Mutating a nanobody against a Solitalea RES superfamily protein

The target is a RES superfamily protein from Solitalea: MNIYRISRNPVINNASVEGRWNLGGSYVKYASESRALACMENLVHMGGILPSADYYLLTIELPANYSCLVLKEDQLPKNWRTNLYYTRRLGDDWYEANESLILQVPSCVMSDEYNFLIHAKHEQFQQVRFKTTPFAFDFRVF

The starting binder is a 114-residue nanobody (VHH): QVQLVETGGGLVQPGGSLRLSCTASGFSSRIILMTWYRQAPGKQRELVAVIFSVGNSTNYTDSVRGRFTISRDNTKNMVYLQMNSLKPEDTAVYYCNVNGNTSWGQGTQVTVSS

Predicted starting complex, target first:
Amino acid sequence: MNIYRISRNPVINNASVEGRWNLGGSYVKYASESRALACMENLVHMGGILPSADYYLLTIELPANYSCLVLKEDQLPKNWRTNLYYTRRLGDDWYEANESLILQVPSCVMSDEYNFLIHAKHEQFQQVRFKTTPFAFDFRVF
Amino acid sequence: QVQLVETGGGLVQPGGSLRLSCTASGFSSRIILMTWYRQAPGKQRELVAVIFSVGNSTNYTDSVRGRFTISRDNTKNMVYLQMNSLKPEDTAVYYCNVNGNTSWGQGTQVTVSS
Repeated sequence: MNIYRISRNPVINNASVEGRWNLGGSYVKYASESRALACMENLVHMGGILPSADYYLLTIELPANYSCLVLKEDQLPKNWRTNLYYTRRLGDDWYEANESLILQVPSCVMSDEYNFLIHAKHEQFQQVRFKTTPFAFDFRVF
Repeated sequence: QVQLVETGGGLVQPGGSLRLSCTASGFSSRIILMTWYRQAPGKQRELVAVIFSVGNSTNYTDSVRGRFTISRDNTKNMVYLQMNSLKPEDTAVYYCNVNGNTSWGQGTQVTVSS
């Protein structure tokens, strides 16, 4: 199964800054179920300004038997999109438990679509493969 | 490997109460979430209630909110569903789940009829 990350840094095994579902310093990276969602997840933070930096598309191949914890939107508190303390704590519980390679979470950007947190300290991470290709945003979306 | 055994179902009149239990075995450690689902004949399995590791926070589908209470006993690896003010619409087979596992138990039948 393939998941997709668009970023300036094509590395998935180092520590990350704090995100919606993780504390700072955790060894997790975010990817999306589709290239289009990965693009949208970047665009919402760009303020309508075409970036001058180089970006990369990471096509990330998960092992066929990858372990995953799925959080569904109907399980979460209705205010989960704005309650970052809650989502960070829940994600950190998953990270510290280290029982699955993937935490699959609802996208805050696109209803009924998912993002994936990849646990770089999980034993199955050694089976994760990825390739990096140059990525350019279409200027018309800015 | 993961075994889920649901008990406590039965036949009750509208307005009655039941307490469901689920014993989970064959998993190794921290439970992030425990969930009750139900499936009525000819319908898809639907979420009823969830309890999370974060502060034992809970959530419910709207049709049961205020009537059902999910709880857990970590010392026995059990999750419970207290069902009060039961309605005919609550008639279904009830299933528990741990951490979104793909294995399912046989469930327990709840029938609410006048």

The site combines a target strand, L69 to L71, with helices carrying Q75, Y86, R89, L90 and D93. Binder CDR1 lies against target L69, L71, D93 and E99, while CDR2 reaches from target Q75 across to Y86 and D93. Binder framework residues Y37 and L47 also meet target Q75.

Numbering is sequential along each chain, with no antibody scheme. All structures are computed, and each effect comes from comparing how the predicted interfaces score, so nothing here is measured.

The first variant is I32->V, shortening a CDR1 side chain that rests against target L69 and D93. Predicted affinity is essentially unchanged, and I32 stays. Valine keeps both partners and also reaches target L90 and W94, so either branched hydrophobic residue seems to suit this patch.

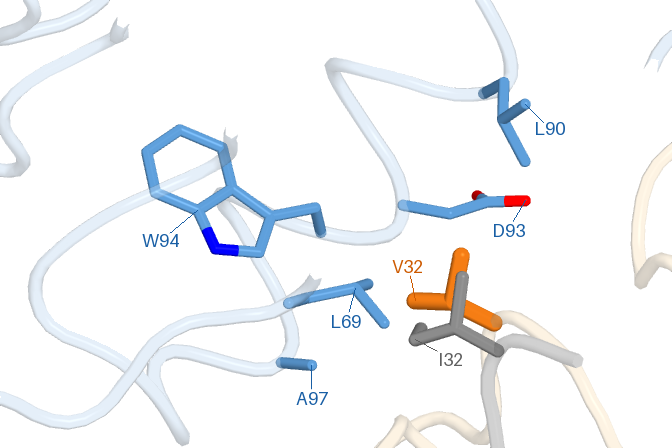
I32->V, with the old side chain gray, the new one orange, and target L69, L90, D93, W94 and A97 blue. Each close-up shows one of several predicted models, with close polar atoms joined by dashes; the text counts only contacts that most of the models share.

S29->H/V54->W replaces a serine hydrogen-bonded to target E99 and a valine nestled against target Y86, R89 and L90. The predicted effect is negative. Histidine keeps only the backbone hydrogen bond to target E99, and tryptophan trades target L90 for Y85. Either change could be responsible.

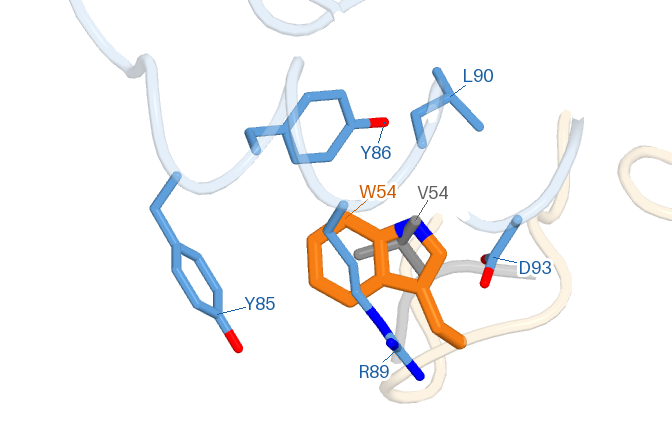
V54->W beside target Y85, Y86, R89, L90 and D93.

In CDR2, S57->K changes a serine that hydrogen-bonds to target Y86. This is expected to reduce affinity. Lysine lies against the ring without that bond, and its charge may be poorly accommodated there.

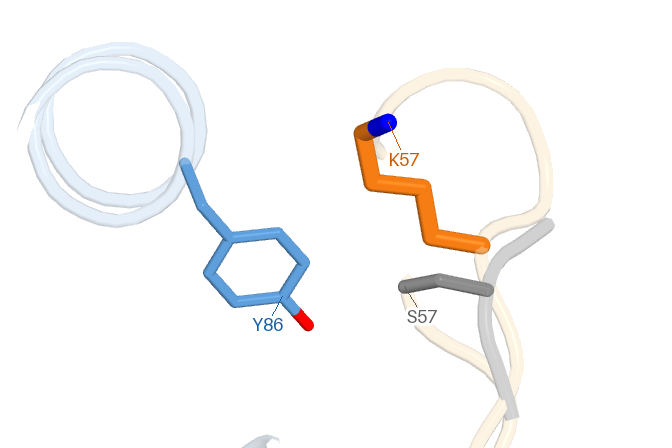
S57->K next to target Y86.

S53->I puts a hydrophobic residue where serine hydrogen-bonds to target D93. Predicted affinity decreases. Isoleucine finds no lasting contact, and the likely cost is depriving the carboxylate of its hydroxyl partner.

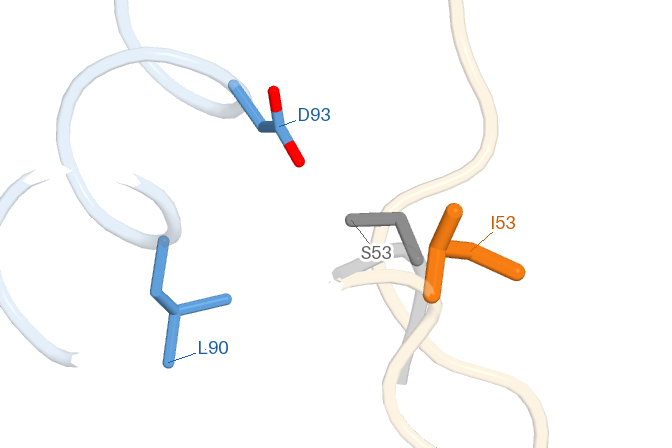
S53->I with target L90 and D93.

S57->M returns to the serine bonded to target Y86. The predicted effect is neutral, so serine is retained. Methionine leans on the ring, and its uncharged, flexible side chain perhaps makes up for the missing hydrogen bond.

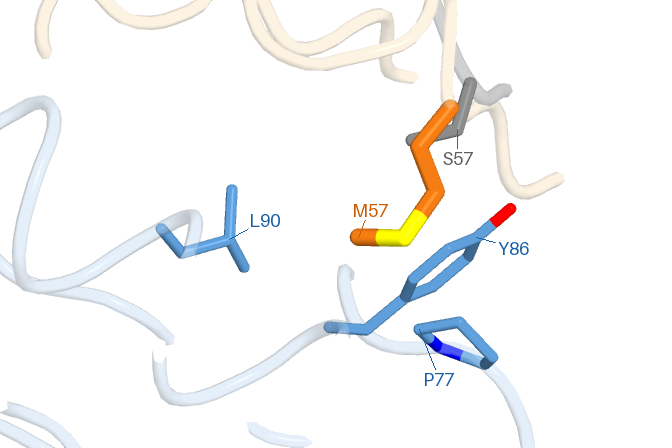
S57->M among target P77, Y86 and L90.

G55->E adds a side chain at a CDR2 position with no stable target contact. The result is a predicted gain, making this the best design so far. Glutamate lies along target R89 and forms a salt bridge with it, which probably explains the benefit.

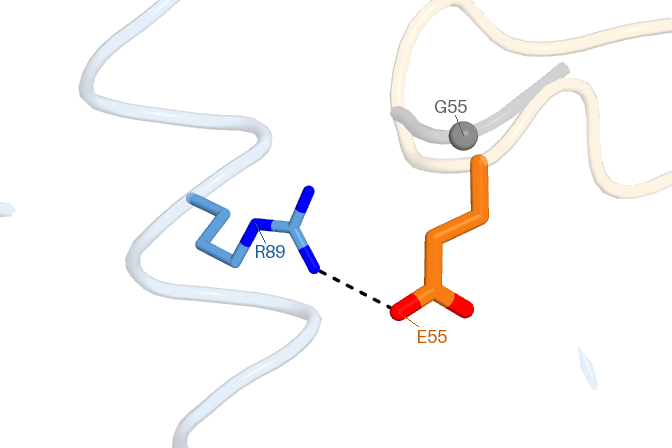
G55->E beside target R89.

On that background, S28->H/V50->S alters a serine that grazes target E99 and a valine seated against target Q75. The predicted loss is large. Histidine has no persistent contact, the new serine hardly reaches target Q75, and binder Y37 loses its hydrogen bond to that glutamine. Loosened packing there is a plausible cause, though the mutations are not tested separately.

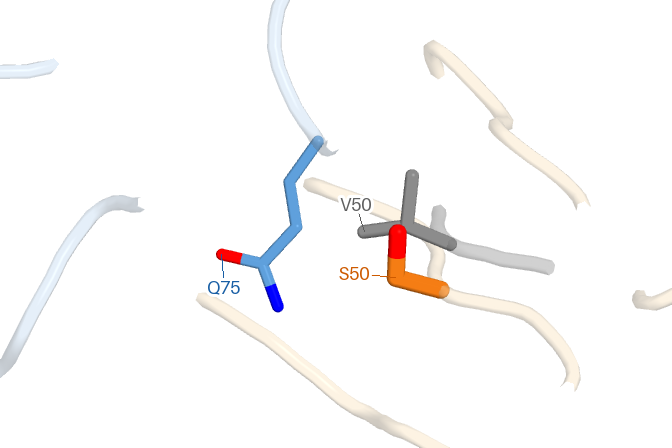
V50->S next to target Q75.

In CDR3, G100->N replaces a glycine that only brushes target C68. Predicted affinity increases, and N100 joins E55 in the best design so far. Asparagine hydrogen-bonds to the target V70 backbone and to target Q75. These bonds apparently outweigh the contacts that binder L33 loses with target L69 and L71.

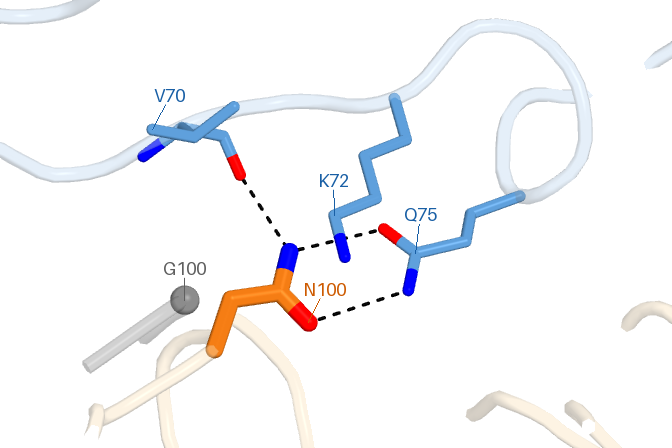
G100->N with target V70, K72 and Q75.

R30->Q/N101->R changes an arginine salt-bridged to target D93 and an asparagine with no regular target partner. The variant is superior by the score, and both mutations are carried forward. Glutamine only skims target D93 and A97, the new arginine makes no lasting contact, and binder S57 settles against target Y86. These contacts do not readily explain the gain, and neither mutation can be credited alone.

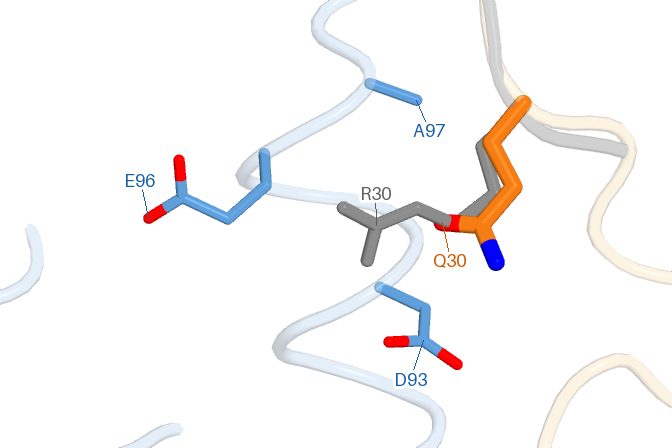
R30->Q near target D93, E96 and A97.

F52->I/S53->E replaces both the ring that touches target Q75, L76 and L90 and the serine bonded to target D93. The pair is expected to reduce affinity. Isoleucine reaches only target L76, and glutamate holds no contact. Reduced hydrophobic coverage, the missing hydrogen bond and an acid placed near another acid could all contribute.

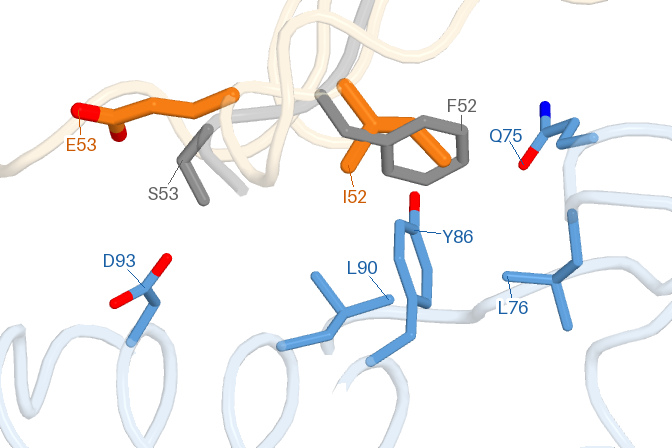
F52->I/S53->E with target Q75, L76, Y86, L90 and D93.

V50->L/S53->A enlarges the valine against target Q75 and trims the serine bonded to target D93. Predicted affinity decreases sharply. Leucine still touches target Q75, but binder L47 no longer does, and alanine cannot hydrogen-bond to target D93 through its side chain. Crowding and the lost bond may both matter.

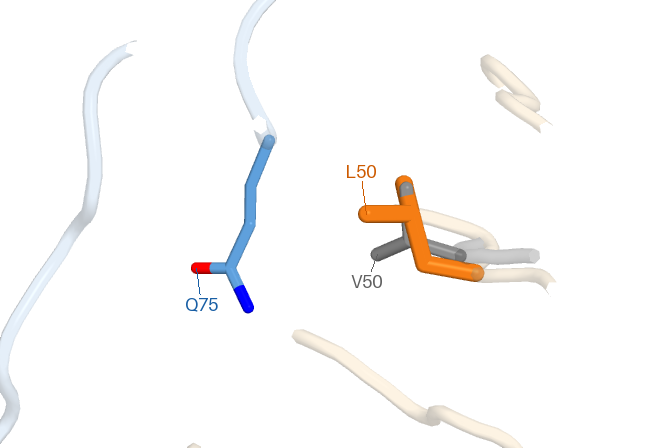
V50->L beside target Q75.

T35->Q lengthens a CDR1 residue in marginal contact with target Q75. The variant is about level by the score and is not kept. Glutamine's contact is just as marginal, suggesting that this position contributes little.

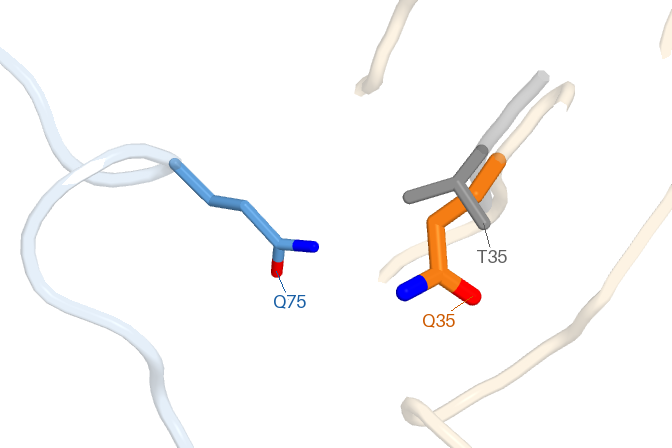
T35->Q near target Q75.

V50->L/N100->Y changes the valine against target Q75 along with the asparagine that bonds to target V70 and Q75 and now touches K72. The predicted effect is strongly negative. Tyrosine keeps a bond to target Q75 and meets L69, but gives up V70 and K72. Leucine stays against target Q75, while binder Y37 and L47 lose their contacts with it. The added bulk probably disturbs this cluster, with each mutation's share unknown.

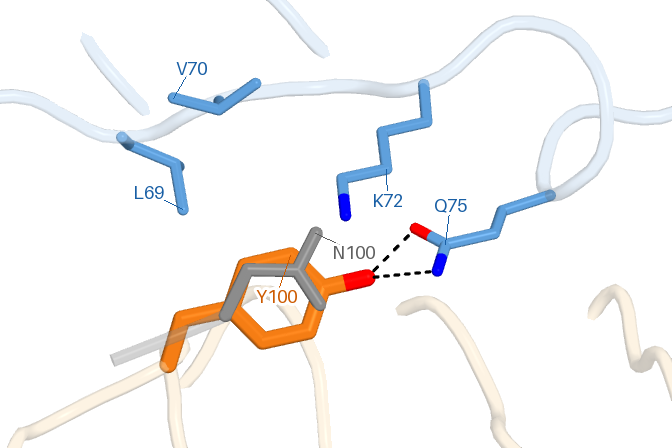
N100->Y with target L69, V70, K72 and Q75.

S57->D puts an acid in place of the serine that now both bonds to and rests on target Y86. It is inferior by the score. Aspartate preserves both interactions, so the contacts offer no explanation. Since lysine also brings a predicted loss and methionine does not, charge of either sign may be unwelcome here.

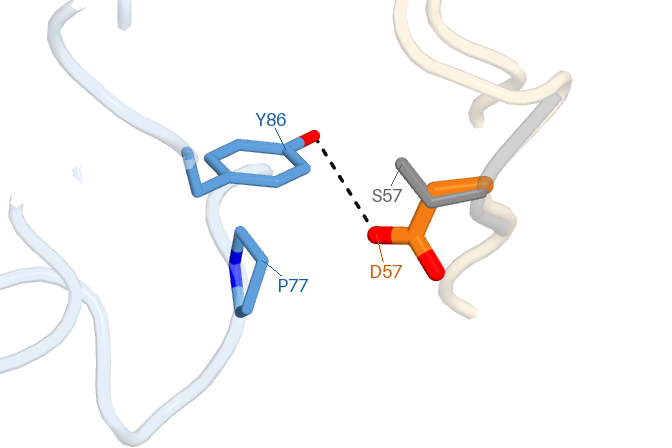
S57->D beside target P77 and Y86.

V50->Y swaps the valine against target Q75 for an aromatic residue. It is expected to reduce affinity greatly. Tyrosine touches that glutamine and hydrogen-bonds to its backbone, but binder Y37 and L47 lose hold of it, and binder F52 loses target L76. The ring seems too large, gaining a bond at its neighbors' expense.

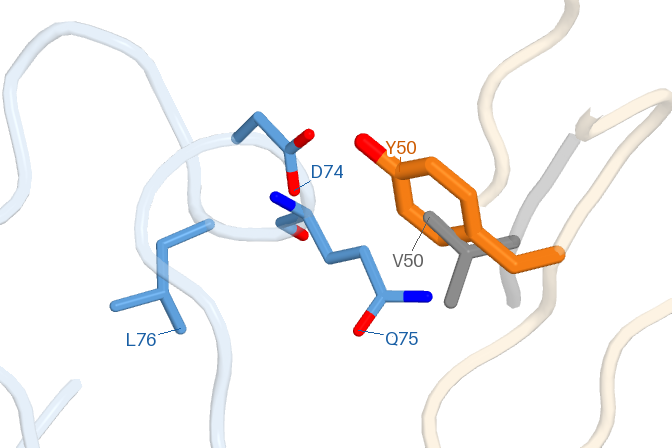
V50->Y with target D74, Q75 and L76.

N100->K replaces the asparagine that links target V70, K72 and Q75. The outcome is a predicted loss. Lysine retains the hydrogen bonds but lies against target L69 instead of K72, while binder Y37 and V50 lose contact with target Q75. Its length, or its positive charge near target K72, may be the problem.

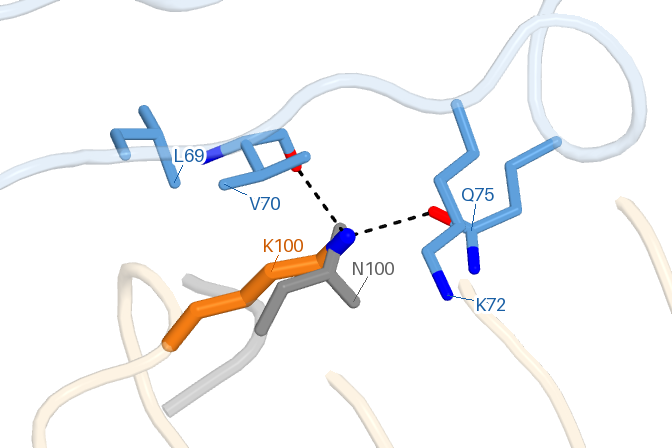
N100->K among target L69, V70, K72 and Q75.

The best design overall carries R30->Q/G55->E/G100->N/N101->R: QVQLVETGGGLVQPGGSLRLSCTASGFSSQIILMTWYRQAPGKQRELVAVIFSVENSTNYTDSVRGRFTISRDNTKNMVYLQMNSLKPEDTAVYYCNVNNRTSWGQGTQVTVSS

It is far superior to the start by the score, and its interface is predicted with confidence, although real binding is unknown.

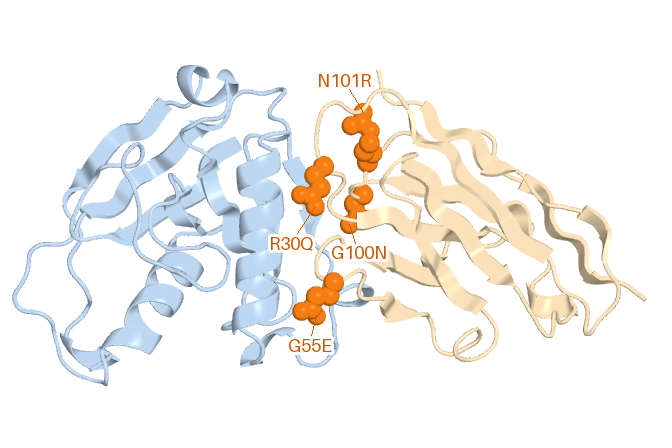
The final complex, with the target pale blue, the binder pale orange and the side chains that differ from the start as orange spheres.

The predictions favor a binder that closely surrounds target Q75 with Y37, L47, V50, F52, N59 and N100. Valine appears to be the preferred size at binder position 50: every variant changing it shows a large predicted loss, although only tyrosine is tested alone. At binder position 100, a short neutral amide bridging the target V70 backbone and Q75 is favored over glycine or lysine.

Along the target helix, the modelled interface relies on hydrophobic binder residues I32, F52 and V54 around target L90, and on a small hydrogen-bond donor, S53, facing target D93. Glutamate is favored at binder position 55, though its salt bridge to target R89 is not among the final design's steady contacts. Binder Q30 and R101 are supported only as a pair. The predictions argue against charge at binder position 57, removing the hydroxyl at 53, and bulky residues that gain contacts with target Q75 while displacing their neighbors.